Fitting a small binder to an HflD homolog

Oily side chains sit right beside positively charged ones on this face of the high frequency lysogenization protein HflD homolog from Pasteurellaceae. A binder has to cover the greasy patches, accommodate the lysines and arginines around them, and negotiate an exposed strand edge. All structures and binding effects described here come from computational prediction, not laboratory measurement.

The target sequence: MATNYHDITIAFAGVCQAVSLVQQFAHKGSADREIFANSIKSLLVTQPDSTLAVFDGQLANLKLGLETVQAQMGSPNGKLDTEIGRYWINVLALSQKLNKNPEAKAKLAERLQQIERQLPLYENDIMADQMIANLAAIYSDVISPLGSKIHVLGLQDYLVRPDIQQKIRASLLAGIRAGILWQQVGGTRWQFLFSRRKILNQAQQFYKSI

The starting 65-residue minibinder: MSKKDRKEFDKLVKEMAKLEKEGKNEDEVNKIFAMLVFLPSGISLEAYKKYIKDLIEDNGFSVKF

The predicted pose of the binder on its target:
Amino acid sequence: MATNYHDITIAFAGVCQAVSLVQQFAHKGSADREIFANSIKSLLVTQPDSTLAVFDGQLANLKLGLETVQAQMGSPNGKLDTEIGRYWINVLALSQKLNKNPEAKAKLAERLQQIERQLPLYENDIMADQMIANLAAIYSDVISPLGSKIHVLGLQDYLVRPDIQQKIRASLLAGIRAGILWQQVGGTRWQFLFSRRKILNQAQQFYKSI
Amino acid sequence: MSKKDRKEFDKLVKEMAKLEKEGKNEDEVNKIFAMLVFLPSGISLEAYKKYIKDLIEDNGFSVKF
Repeated sequence: MATNYHDITIAFAGVCQAVSLVQQFAHKGSADREIFANSIKSLLVTQPDSTLAVFDGQLANLKLGLETVQAQMGSPNGKLDTEIGRYWINVLALSQKLNKNPEAKAKLAERLQQIERQLPLYENDIMADQMIANLAAIYSDVISPLGSKIHVLGLQDYLVRPDIQQKIRASLLAGIRAGILWQQVGGTRWQFLFSRRKILNQAQQFYKSI
Repeated sequence: MSKKDRKEFDKLVKEMAKLEKEGKNEDEVNKIFAMLVFLPSGISLEAYKKYIKDLIEDNGFSVKF
């Protein structure tokens, strides 16, 4: 069976978008609301008909992620953002630990169903502050205990703020969701070592189509 | 990559493959993987190892999640 770089690159773009949001919250205290919303909404898509359906069927919802894939795989000036690299490497590792833990996967699914049931209380706005806080709690309760914690660097004035920490945790949860998707579509570590150009080319093609 | 970096890359690839096959050392596999991702981008193995060591020991502007 030929490797499905189409779907692998979509899923990896989801991971890259999530960790880029983490970096922006940590260093700038904010991120683009629409981009953040696109990553958070993917958490509610539990039975997608296709890989892209996780992101509402639109590559434009992965614009930041696709930019980040290109930067990580291609490094336009021979420079690699090692902070971003460390984040997606560890998000993928943590998502692999989750995938091997049926109890944790079941707990995650149950907690996300509870989030969906609460949506009407917040005008069906997953981006409401309490919804983001609830998603952050899922990361802390279910995901963070599975392995080593991810060290996030940034500006102290932002990183100490509970609201920023909640946005970072919610973004990491979206990254974990994309990391599970990545595994489902045949992603492996070896592809980043020996098939980097194929992933880069796929991301460039997607980005041009937006 | 330099010839020295390519030799170290090949050595680390063999080590990662062995550890992955054994199935016991997921954290070590992930550390080797990180080194292998950065090496082709011109980040020396010594610089990366120092960066990770300093990060683990640094209590400055980081939070664990």

The binder lays its first two helices against target helices and pairs its tail with the target's strand. Each mutation is made on the running best, initially this starting design.

The first design makes I52F in the binder's third helix, where Ile52 only grazes target Arg86. Binding is predicted to persist unchanged. Phe52 finds no steady partner, although binder Ile56 now meets target His151. The mutation is not kept.

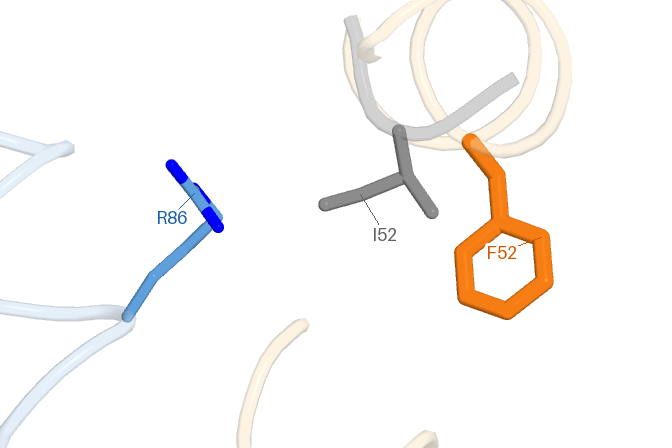
I52F beside target Arg86, with the old side chain gray, the new one orange and target residues blue. Throughout, dashed lines are the polar contacts of just the one model drawn; only those that persist from model to model count as bonds in the text.

F65R changes the binder's terminal residue, which makes backbone hydrogen bonds to target Tyr139 and Ile150 and nestles among Val152, Gln165, Ile168, Arg169 and Leu172. With this mutation, binding is expected to be comparable. Arg65 retains only Gln165 and the like-charged Arg169, but a new salt bridge from binder Glu26 to target Arg189 may help compensate. Phe65 stays.

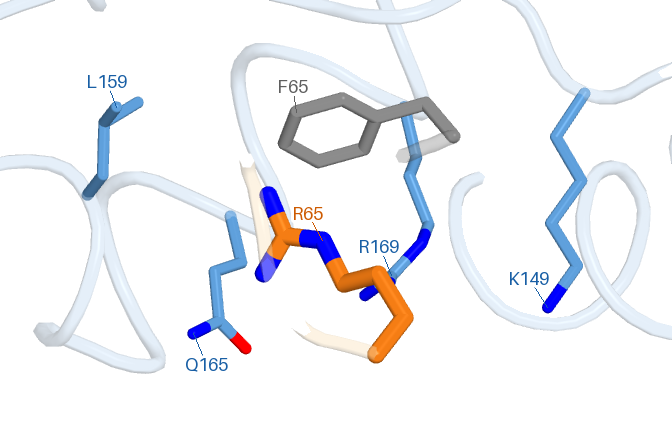
F65R with target Lys149, Leu159, Gln165 and Arg169, the old binder overlaid on the new pose.

I52Y returns to the isoleucine that brushes target Arg86. The prediction classes it as affinity-neutral. Tyrosine, like phenylalanine, makes no lasting contact, suggesting that this position is peripheral. Ile52 remains.

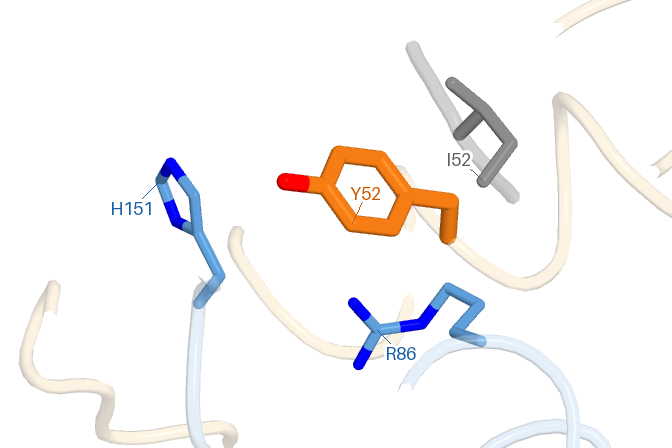
I52Y with target Arg86 and His151.

D27I replaces an aspartate in the binder's second helix that forms a salt bridge with target Lys97. For predicted binding, it is strongly detrimental and is dropped. The binder can no longer be placed reliably, so its new contacts are unknown. Losing the charge pair is a plausible cause.

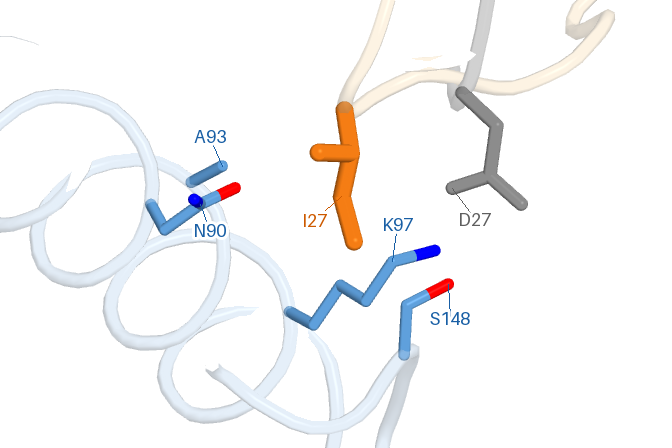
D27I with target Asn90, Ala93, Lys97 and Ser148.

F33Y adds a hydroxyl to a second-helix ring surrounded by target Trp88, Ile89, Arg189, Phe192 and Leu193. Modelled binding appears unaffected. Tyr33 loses Trp88 and Phe192 but hydrogen-bonds to the Arg189 backbone, perhaps an even trade. The starting design remains the running best.

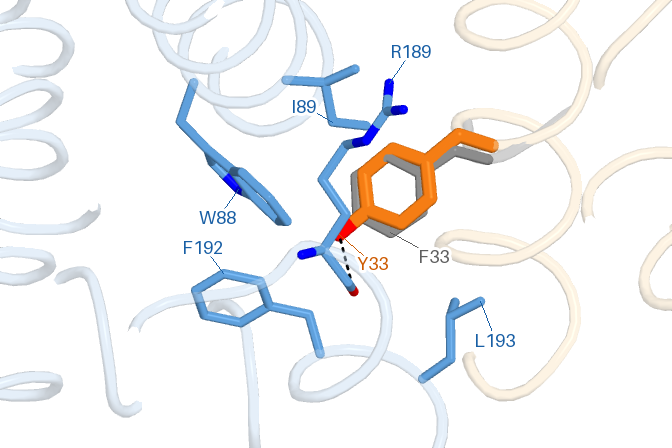
F33Y among target Trp88, Ile89, Arg189, Phe192 and Leu193.

F33E puts an acid into that same largely hydrophobic pocket. Put simply, the binder is predicted to stick far less tightly. Glu33 gains a salt bridge to target Arg189 but loses Trp88, Phe192 and Leu193, and the binder's salt bridges to target Lys97 and Lys100 also disappear. The new charge pair apparently cannot replace a buried ring, and Phe33 stays.

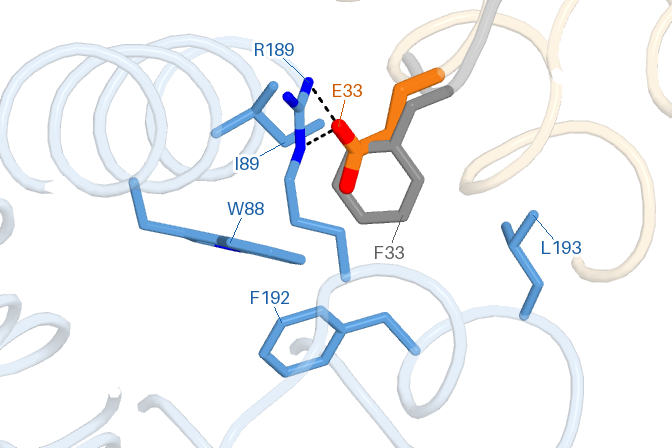
F33E among target Trp88, Ile89, Arg189, Phe192 and Leu193.

F61Y alters the loop before the binder's strand, where Phe61 rests against target Gln156 and shares a backbone hydrogen bond with Gly154. Predicted binding improves, and this design becomes the running best. Tyr61 still touches Gln156, while the Gly154 bond is absent from this model. The contacts do not explain the gain.

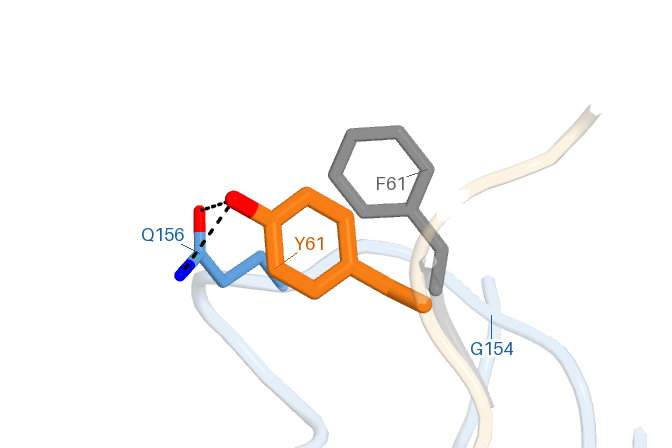
F61Y with target Gly154 and Gln156.

Y61P swaps that tyrosine, lying against target Gln156, for proline. If this change is made, binding is expected to be comparable. Pro61 touches Gln156 and makes the backbone bond to Gly154, so an aromatic ring seems optional here. Tyr61 is carried forward.

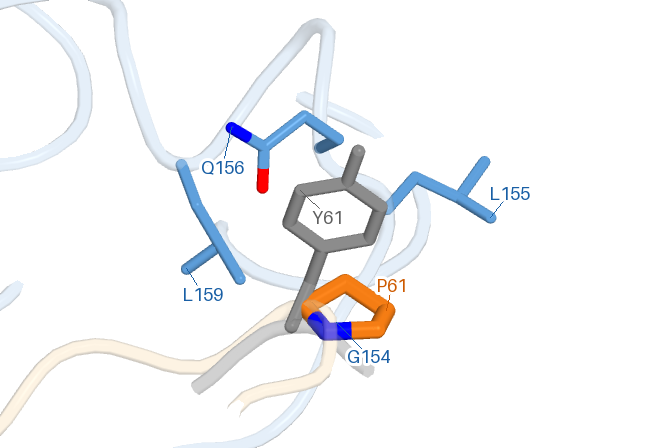
Y61P with target Gly154, Leu155, Gln156 and Leu159.

S62D changes a serine in the binder's strand that touches target Leu153. Its computed effect on affinity is neutral. Asp62 exchanges that contact for a hydrogen bond to target His151, possibly of similar worth. The serine stays.

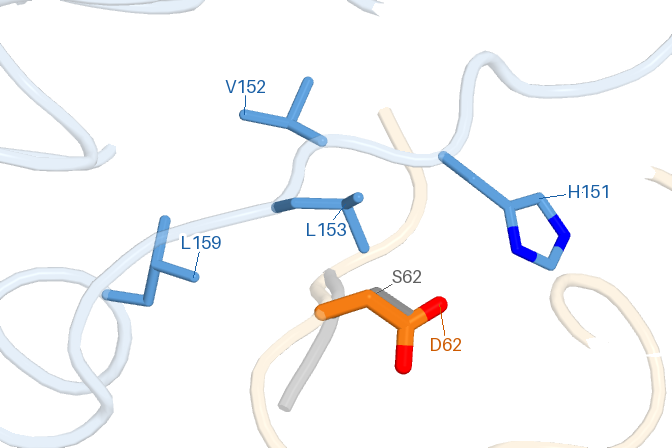
S62D with target His151, Val152, Leu153 and Leu159.

F33W enlarges the binder ring held by target Trp88, Ile89, Arg189, Phe192 and Leu193. For modelled binding, this is severely detrimental. Trp33 reaches target Leu92 and bonds to the Arg189 backbone but loses Leu193, while binder Asn30 switches its hydrogen bond from target Asn90 to Arg189. The larger ring may not fit without disturbing its neighbors, and it is discarded.

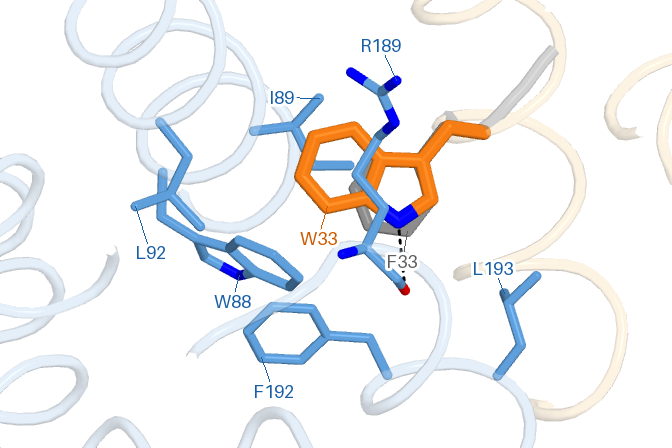
F33W among target Trp88, Ile89, Leu92, Arg189, Phe192 and Leu193.

L36F lies one helical turn along, where the binder's leucine meets target Leu193. In its presence, predicted binding appears greatly diminished. Phe36 still meets Leu193, but binder Val29, Ser41 and Leu55 lose contacts with target Arg189, Arg196 and Arg86, respectively. The extra bulk may shift how the binder sits. Leu36 is retained.

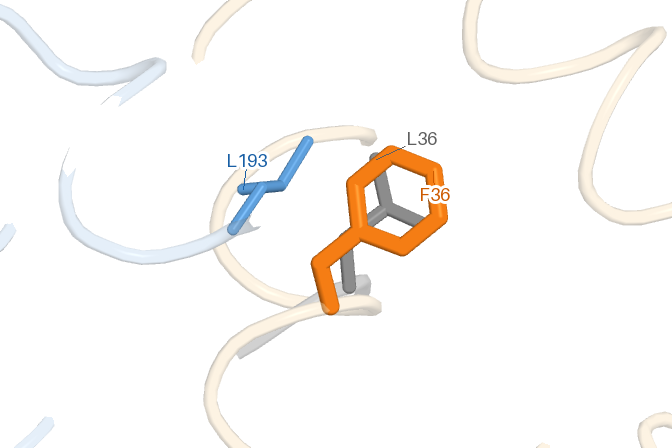
L36F with target Leu193.

S41R changes the loop after the binder's second helix, where serine touches target Leu80 and hydrogen-bonds to Arg196. The binder is predicted to stick more tightly, and S41R joins F61Y in the running best. Arg41 lies against Leu80 and Arg196 and hydrogen-bonds to the backbone of target Gln72 and Ser75. That longer reach probably outweighs both the nearby positive charge of Arg196 and the loss of contacts from binder Val37 to Arg196 and binder Ile43 to Leu80.

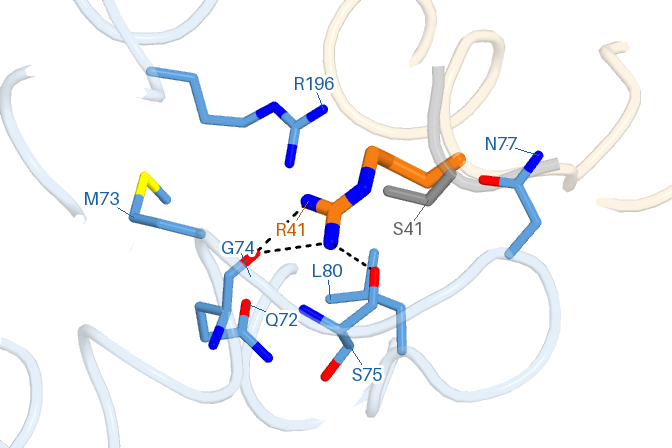
S41R with target Gln72, Met73, Gly74, Ser75, Asn77, Leu80 and Arg196.

P40L replaces the neighboring binder proline, which skims target Asn77. For this variant, computed binding stays about the same. Leu40 reaches target Leu193, but more oily contact there seems to add little. Pro40 stays.

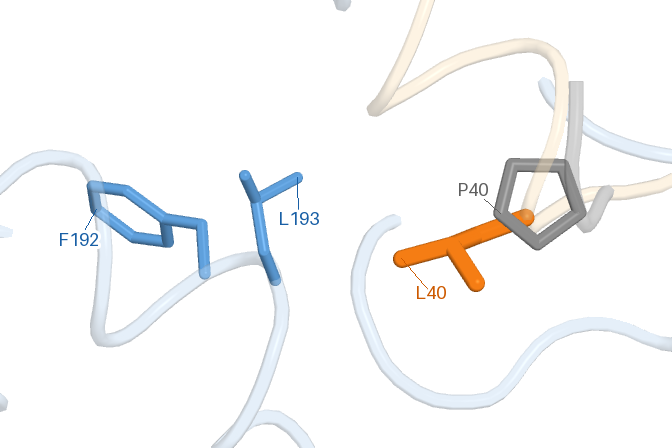
P40L with target Phe192 and Leu193.

S62N revisits the binder serine beside target Leu153. With asparagine there, binding is expected to be similar. Asn62 keeps Leu153 and adds a hydrogen bond to target His151. As with aspartate, that bond may merely replace one to water, and the mutation is not kept.

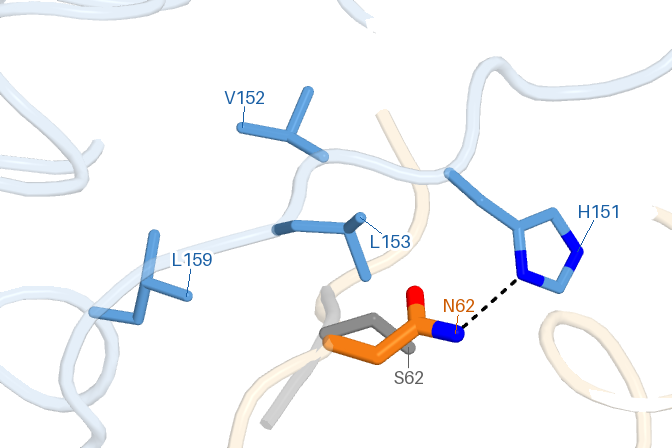
S62N with target His151, Val152, Leu153 and Leu159.

K64E reverses the charge of a binder strand residue lying against target Lys149 and His151. It registers as affinity-neutral in the prediction. Glu64 keeps both neighbors and hydrogen-bonds to His151, but forms no salt bridge with Lys149, which may be why the charge matters little. Lys64 remains.

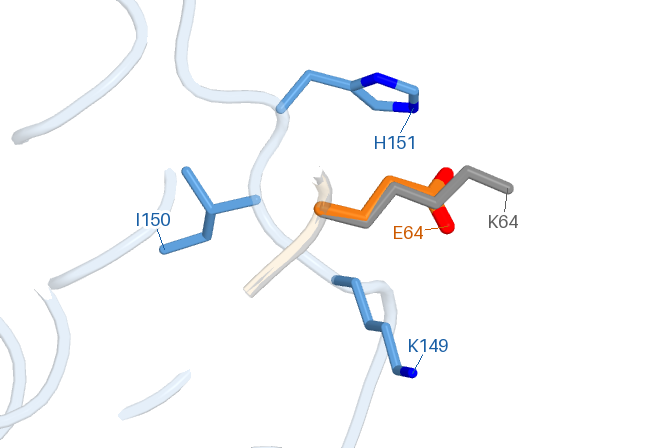
K64E with target Lys149, Ile150 and His151.

V63M lengthens a binder strand residue that touches target Leu159 and pairs its backbone with Val152. For predicted binding, the change is neutral. Met63 preserves both contacts and also reaches target Gln165, suggesting that the pairing matters more than side-chain length. Val63 stays.

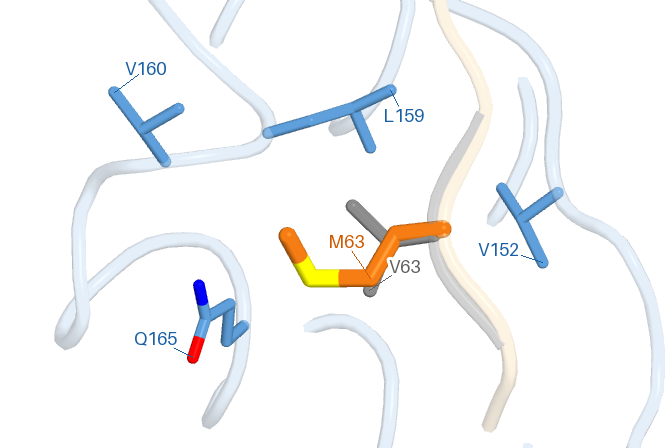
V63M with target Val152, Leu159, Val160 and Gln165.

F33Y is now tried alongside Tyr61 and Arg41, with binder Phe33 still enclosed by target Trp88, Ile89, Arg189, Phe192 and Leu193. Modelled binding again appears unaffected. Tyr33 bonds to the Arg189 backbone but loses Phe192, and binder Val29 slips away from Arg189. Gains and losses seem to cancel, and Phe33 stays.

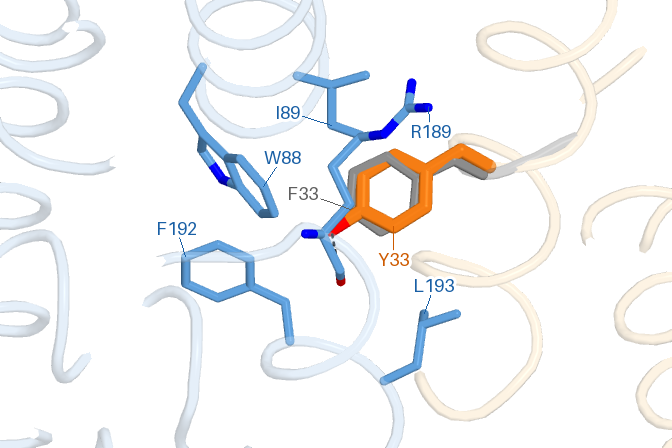
F33Y with target Trp88, Ile89, Arg189, Phe192 and Leu193.

F38E replaces a ring in the binder's second helix that covers target Leu80, Thr82, Gly85 and Ile89. This binder is predicted to hold on far less tightly. Glu38 only brushes Leu80 and Thr82, and binder Arg41 loses its bond to target Ser75. A charged group probably suits this mostly nonpolar patch poorly, and new contacts from binder Tyr51 and Tyr61 do not rescue it. The mutation is dropped.

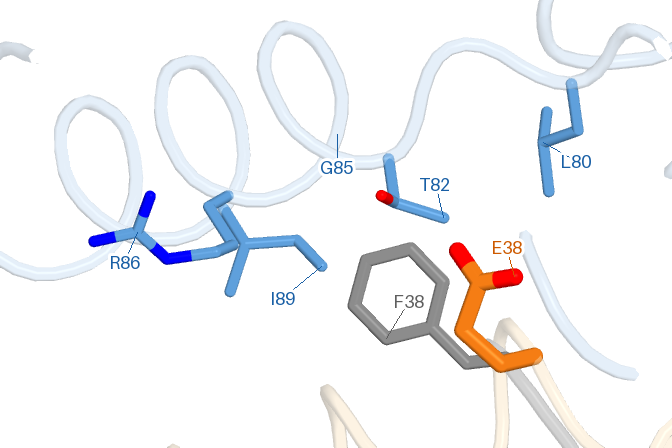
F38E with target Leu80, Thr82, Gly85, Arg86 and Ile89.

The best design overall carries F61Y and S41R. It is predicted to bind far better than the start, with a confidently modelled interface.

Its sequence: MSKKDRKEFDKLVKEMAKLEKEGKNEDEVNKIFAMLVFLPRGISLEAYKKYIKDLIEDNGYSVKF

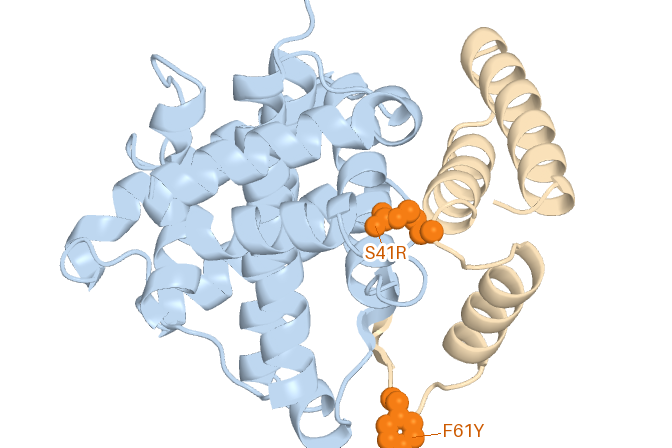
The final complex, with the target pale blue, the binder pale orange and the F61Y and S41R side chains as orange spheres.

The predictions favor a closely fitted hydrophobic face on the binder's second helix. Position 33 takes phenylalanine or tyrosine, but neither glutamate nor tryptophan. Position 36 prefers leucine to the bulkier phenylalanine, and position 38 prefers phenylalanine to an acid. Beside this face, binder Asp27 is worth keeping opposite target Lys97. The first helix covers target Trp190 and Phe194, though no mutation tests its contribution.

In the binder's loops, the predictions favor arginine at 41, long enough to reach the target's backbone, and tyrosine at 61, with proline doing about as well. Positions 40, 52 and 62 through 65 tolerate the substitutions tried without benefiting from them. The changes to avoid are those that add charge or substantial bulk to the hydrophobic face, or remove the acid that pairs with target Lys97.